# Designing a helical minibinder against a Bacteroidota ribosomal subunit interface protein

The site on this ribosomal subunit interface protein from Bacteroidota poses a problem of mixed chemistry. One helix presents a phenylalanine among lysines and an arginine, while its neighbour presents small alanines among acidic side chains. A binder has to cover the limited nonpolar surface while accommodating the charges around it.

Target sequence (possibly a single domain of the protein): MKVQMHSVHFDADQKLLDFIQKRLDKLETFYDRVTEGEVILKLNNKDGIANKTVEIKLLVPGATLFSQEDAPSFEAAADAASESLKRQITKHKEKILAH

Starting design, a 66-residue minibinder: VDFSALSSREKIISGLRIRAYIKAAKRAGLDRSPAGRRAYALYSDVLRAMDDDELDEFFDAADELD

All structures and binding outcomes here come from computation, and none has been measured.

In the starting model, the binder's first helix pairs Arg19 and Lys23 with the target's Asp79 and Glu83. Its second helix lays Tyr40, Tyr43 and Leu47 across target Pro72, Ala76, Glu75 and Phe19. Its third brings Leu55 and Phe59 against target Phe19 and sets aspartates opposite target Arg23, Lys26 and Lys86. Each variant carries one new binder mutation and is compared with the current lead, initially the starting design.

## K23N

Replacing Lys23 in the binder's first helix with asparagine is expected to hurt binding. The lysine forms a salt bridge with target Glu83, whereas the shorter, neutral asparagine finds no stable partner. The binder also shifts. It picks up some contacts, but its Tyr40 leaves target Ala76, its Ser44 loses a hydrogen bond to Glu75, and its Leu47 leaves Phe19. The cost may lie in this wider rearrangement more than in the missing salt bridge. Lys23 stays.

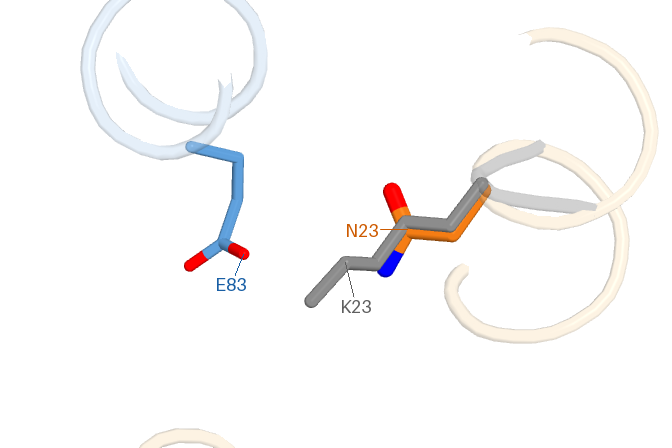
K23N near target Glu83, with the old binder laid onto the new pose; in the close-ups the old side chain is gray, the new one orange and target residues blue. Only one of the repeated predictions is pictured each time, with dashes for its possible hydrogen bonds; the description keeps to bonds found in a majority of the models.

## D66E

D66E, at the binder's C-terminus, is expected to make no real difference. Aspartate and glutamate both rest against target Glu83, so an extra methylene leaves two negative charges side by side. A new salt bridge from binder Asp56 to target Lys22 brings no evident benefit, and the mutation is not kept.

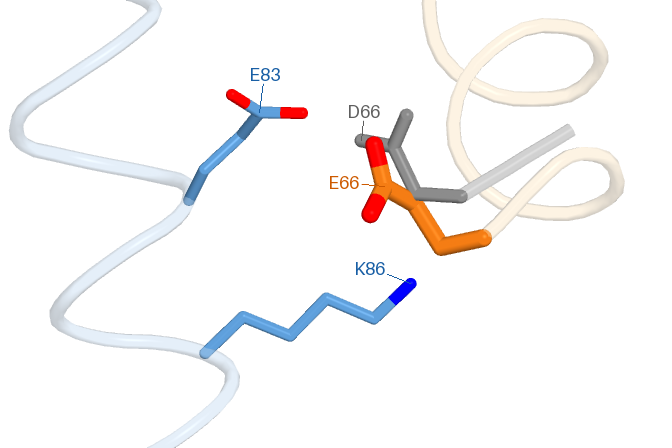
D66E with target Glu83 and Lys86.

## Y43N

In the second helix, Y43N is expected to hurt severely. The binder's tyrosine covers target Ala76 and donates a hydrogen bond to Asp79. With asparagine, the complex can no longer be modelled reliably, so no new contacts can be described. A small polar amide is probably a poor substitute for a broad ring over alanine's methyl group. The current lead keeps Tyr43.

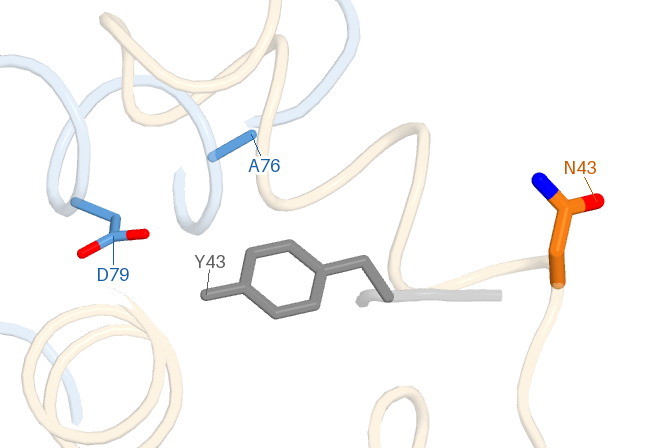
Y43N laid onto the earlier design's pose, with target Ala76 and Asp79.

## L47F

Phenylalanine in place of the second helix's Leu47 leaves predicted binding about where it is. Both side chains lie against target Phe19 and Glu75. The position seems to have room for either hydrophobic shape, but the ring reaches no new partner. Leucine is retained.

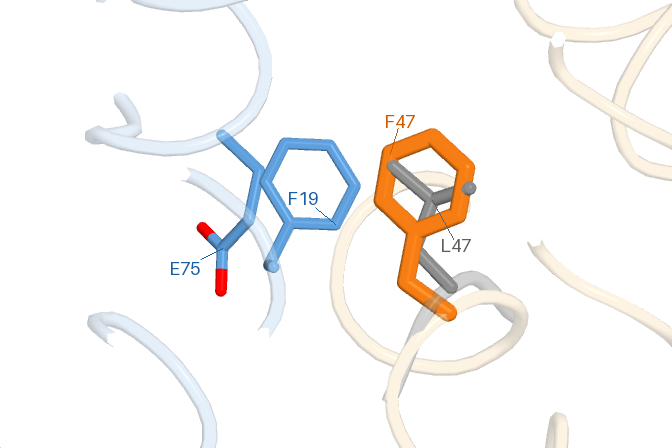
L47F with target Phe19 and Glu75.

## D52W

Putting tryptophan at position 52, in the third helix, is expected to hurt. The original aspartate only grazes target Lys22, while the indole settles against target Lys15 and Phe19. The binder moves as well: its Ser44 trades a hydrogen bond to target Glu75 for bonds to Ser73, and its Tyr40 comes off Ala76. The ring's added contact appears to come at the expense of the fit along the second helix, and the variant is dropped.

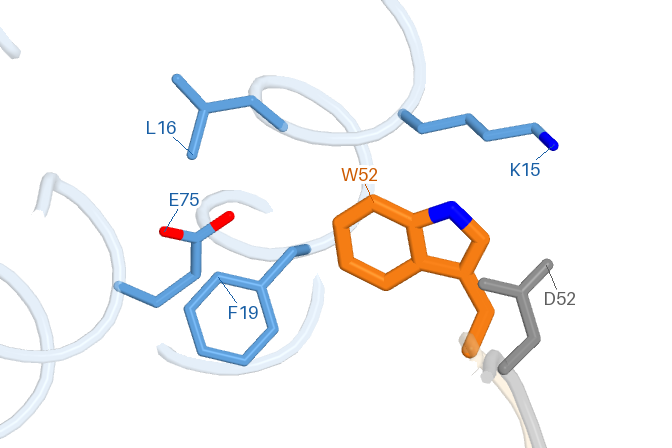
D52W with target Lys15, Leu16, Phe19 and Glu75, the old binder laid onto the new pose.

## Y43F

Removing the hydroxyl from the binder's Tyr43 is expected to help. Phenylalanine still covers target Ala76 but gives up the hydrogen bond to Asp79, and binder Arg19 now packs against that aspartate. Taken with Y43N, this suggests that the ring is the valuable part of the residue. The hydroxyl may get in the way of the arginine's approach to Asp79. Y43F becomes the current lead.

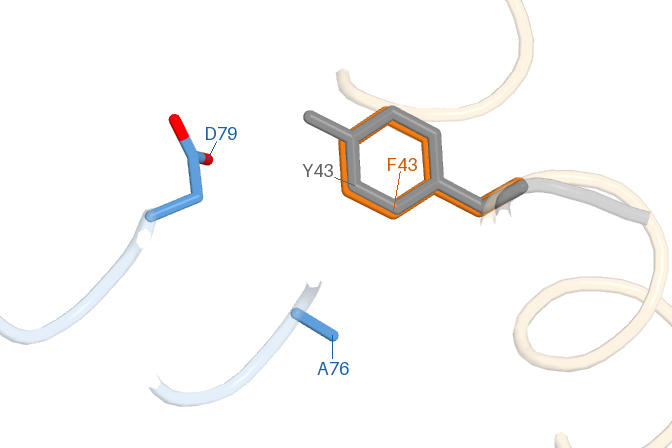
Y43F with target Ala76 and Asp79.

## R32S

R32S, in the loop between the first two helices, is expected to be neutral. The binder's arginine only brushes target Ile49, and serine makes no lasting contact, so there is probably little to lose. Elsewhere, binder Asp66 gains a salt bridge to target Lys86 while binder Asp52 slips off Lys22. The current lead is unchanged.

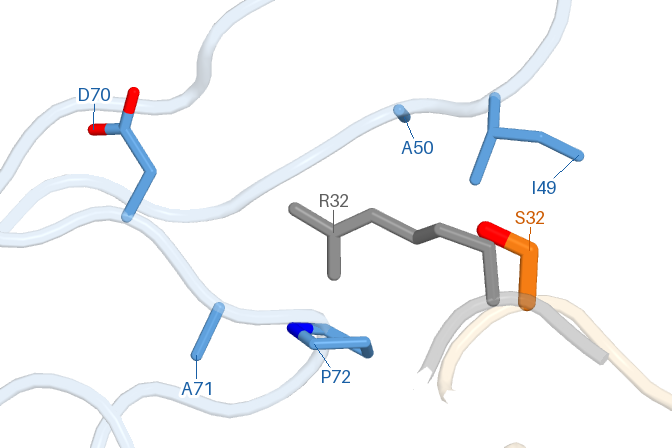
R32S with target Ile49, Ala50, Asp70, Ala71 and Pro72.

## F43M

The variant with methionine at position 43 is expected to hurt binding. Where the binder's phenylalanine sits firmly on target Ala76, methionine only skims Ala76 and Asp79. Hydrophobicity alone therefore seems insufficient, and a flat, rigid ring probably covers this spot better than a flexible chain. Phe43 stays.

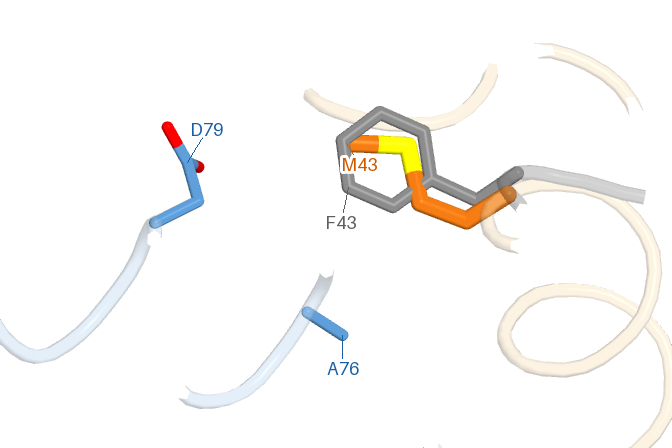
F43M with target Ala76 and Asp79.

## R48N

Little change is expected from R48N, at the end of the second helix. The binder's arginine forms salt bridges with target Asp13 and Glu75 and lies against Lys15. Asparagine preserves only a backbone hydrogen bond to Lys15. Binder Ser44 gains a hydrogen bond to target Ser73, and binder Asp66 a salt bridge to Lys86. These may compensate, or the arginine's ion pairs may be worth little in competition with water. Arg48 remains.

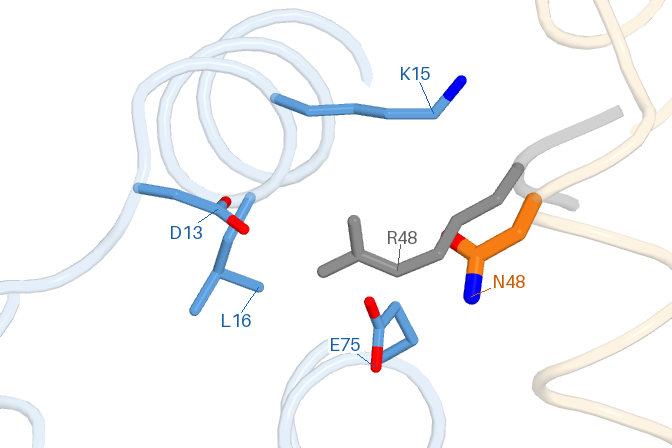
R48N with target Asp13, Lys15, Leu16 and Glu75.

## F59Y

Adding a hydroxyl to Phe59, in the binder's third helix, is expected to hurt. Phenylalanine nestles among target Phe19, Lys22, Arg23 and Lys26, whose long basic side chains offer nonpolar stems. Tyrosine keeps the basic neighbours but loses Phe19, and new salt bridges elsewhere do not rescue it. One plausible cause is the difficulty of housing a polar tip in this setting. The mutation is discarded.

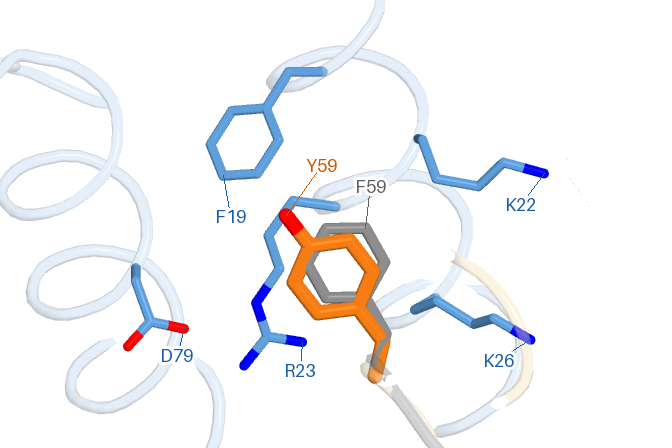
F59Y with target Phe19, Lys22, Arg23, Lys26 and Asp79.

## D66Y

A tyrosine at the binder's C-terminus, D66Y, is expected to hurt. It removes the like-charge pairing of Asp66 with target Glu83, yet the ring finds nothing to settle on. Binder Arg19 and Lys26 gain salt bridges to target Glu83 and Glu69, and binder Asp52 loses touch with Lys22. The contacts do not clearly explain the result, although an acid may be useful this close to target Lys86. Asp66 is retained.

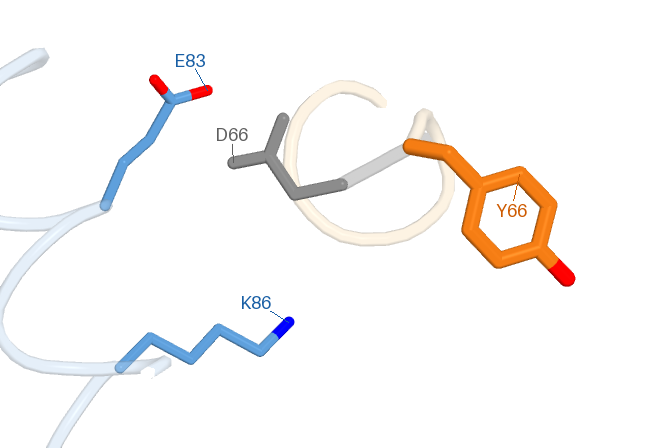
D66Y with target Glu83 and Lys86.

## L55W

L55W, in the third helix, is expected to help. The binder's leucine touches target Phe19 and Lys22, and tryptophan holds both while extending to Lys15 and Asp18. The backbone hydrogen bond to target Lys15 passes from binder Arg48 to Met50, and binder Asp56 now rests against Lys22. Unlike the tryptophan at position 52, this one enlarges an existing hydrophobic contact without displacing the binder, which may explain the gain. The current lead now carries Y43F and L55W.

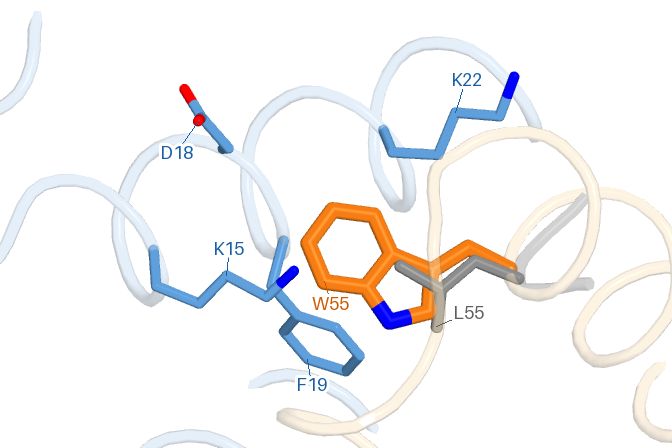
L55W with target Lys15, Asp18, Phe19 and Lys22.

## F59I

With isoleucine at position 59, predicted binding is essentially unchanged. Like tyrosine, it keeps target Lys22, Arg23 and Lys26 and loses Phe19, so that loss alone is unlikely to explain the F59Y result. A wholly nonpolar side chain may matter more than a ring here, though binder Trp55 is now present and could cushion the change. Phe59 is kept.

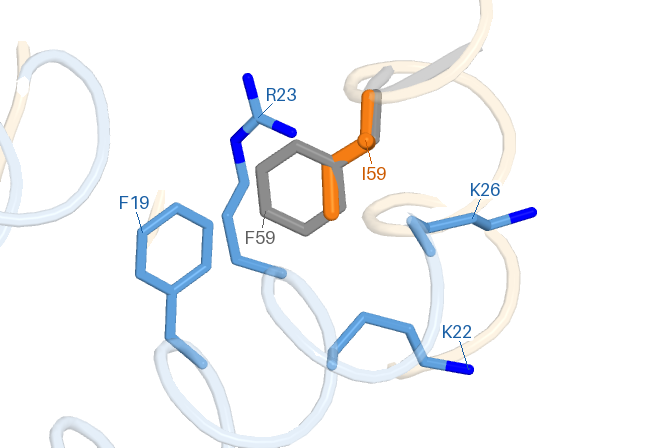
F59I with target Phe19, Lys22, Arg23 and Lys26.

## Y40A

Cutting the second helix's Tyr40 back to alanine is expected to help. The tyrosine lies on target Pro72 and Ala76. Alanine keeps Pro72, gives up Ala76 and forms a backbone hydrogen bond with Ser73. Nearby, binder Arg37 comes to rest on target Pro72 and binder Phe43 extends to Glu75, while binder Lys26 pairs with Glu69. The bulky ring may hold the helix away from a loop that a methyl group lets it approach. Y40A joins the current lead.

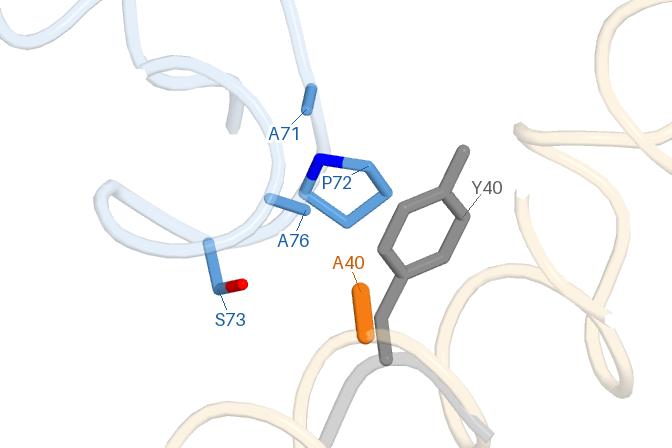
Y40A with target Ala71, Pro72, Ser73 and Ala76.

## D66E

On this background, D66E is again expected to have no appreciable effect. The binder's terminal aspartate now has a salt bridge to target Lys86, which glutamate exchanges for packing against Glu83. Both remain close to the negative charge of Glu83, and the two acids appear interchangeable. Asp66 stays.

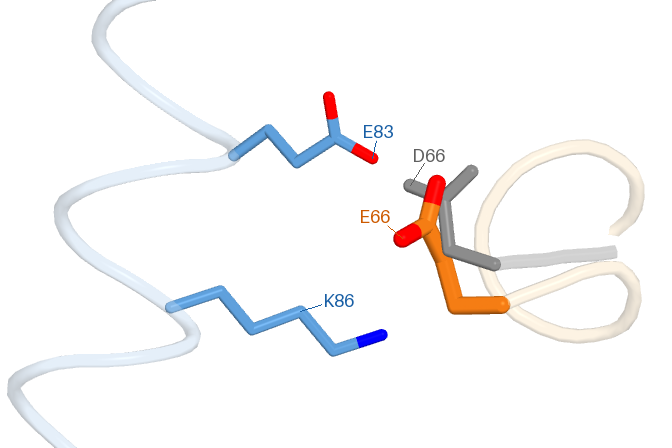
D66E with target Glu83 and Lys86.

## D31E

Lengthening the binder's loop residue Asp31 to glutamate is expected neither to help nor to hurt. Aspartate scarcely reaches target Pro72, whereas glutamate lies against Ala71 and Pro72. Such contact from a flexible, charged side chain probably buries too little nonpolar surface to matter. The mutation is not adopted.

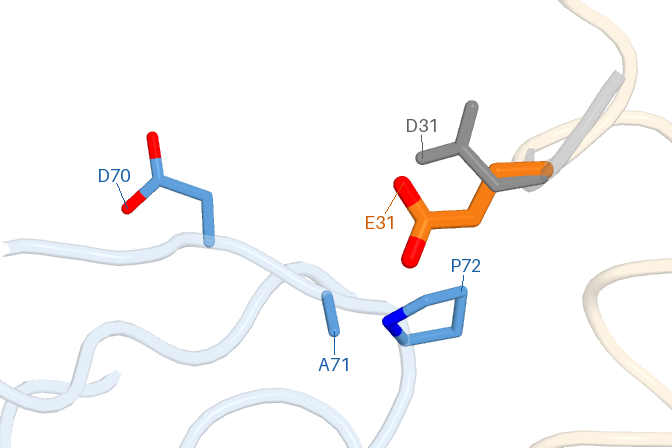
D31E with target Asp70, Ala71 and Pro72.

## K23I

K23I, in the first helix, is expected to leave binding much the same. Isoleucine loses the salt bridge to target Glu83 and makes no steady contact of its own, but binder Arg19 takes over the pairing. Binder Arg37 also loses a hydrogen bond to the backbone of target Ala50. The Lys23 salt bridge thus looks replaceable. Isoleucine may suit a helix better than asparagine does, although the different backgrounds prevent a clean comparison with K23N. Lys23 remains.

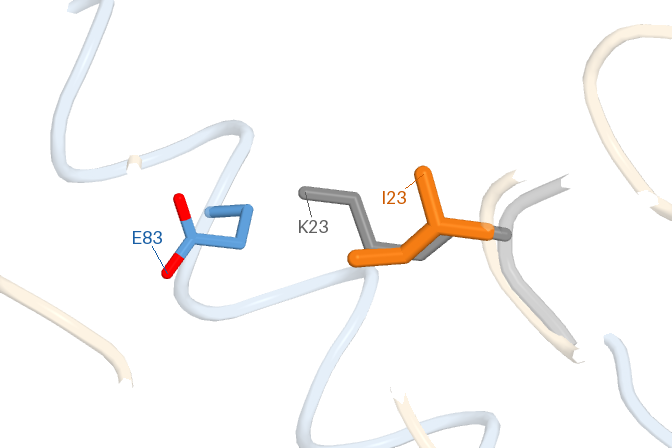
K23I near target Glu83.

## The final design

The best design carries Y40A, Y43F and L55W. It is predicted to bind far better than the starting design, and its interface is modelled with confidence.

Final sequence: VDFSALSSREKIISGLRIRAYIKAAKRAGLDRSPAGRRAAALFSDVLRAMDDDEWDEFFDAADELD

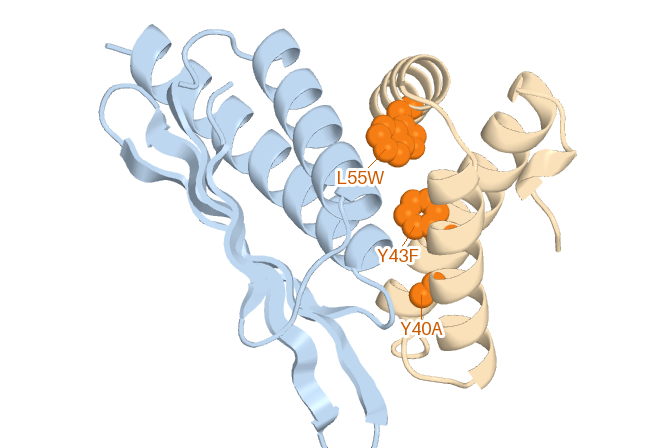
The final complex, with the target in pale blue, the binder in pale orange and the side chains that differ from the start as orange spheres.

## What this target wants from a binder

The predictions favor a nonpolar centre shaped to two patches on the target. Over target Ala76, binder position 43 does best with phenylalanine: tyrosine and methionine are less favorable, and asparagine much less. Beside it, a small alanine at position 40 suits the target's Pro72–Ser73 loop better than tyrosine. Around target Phe19, the preferred arrangement is tryptophan at binder position 55, leucine or phenylalanine at 47, and phenylalanine or isoleucine at 59.

Complementary charges surround this centre. Binder Arg19, Lys23, Lys26, Arg32 and Arg48 meet the target's acids, and binder Asp52, Asp56, Asp60 and Asp63 meet its basic residues. Many of these pairs are untested, and those made by Lys23 and Arg48 can be lost without predicted cost in some variants. Either acid serves at binder position 66.

The predictions argue against a hydroxyl on the rings at binder positions 43 and 59, and against tyrosine at 66. They also disfavor asparagine at 23 and tryptophan at 52, both of which shift the binder. Extra contacts are not reliably rewarded: the predicted gains come from matching side-chain size and polarity to the target's two nonpolar patches.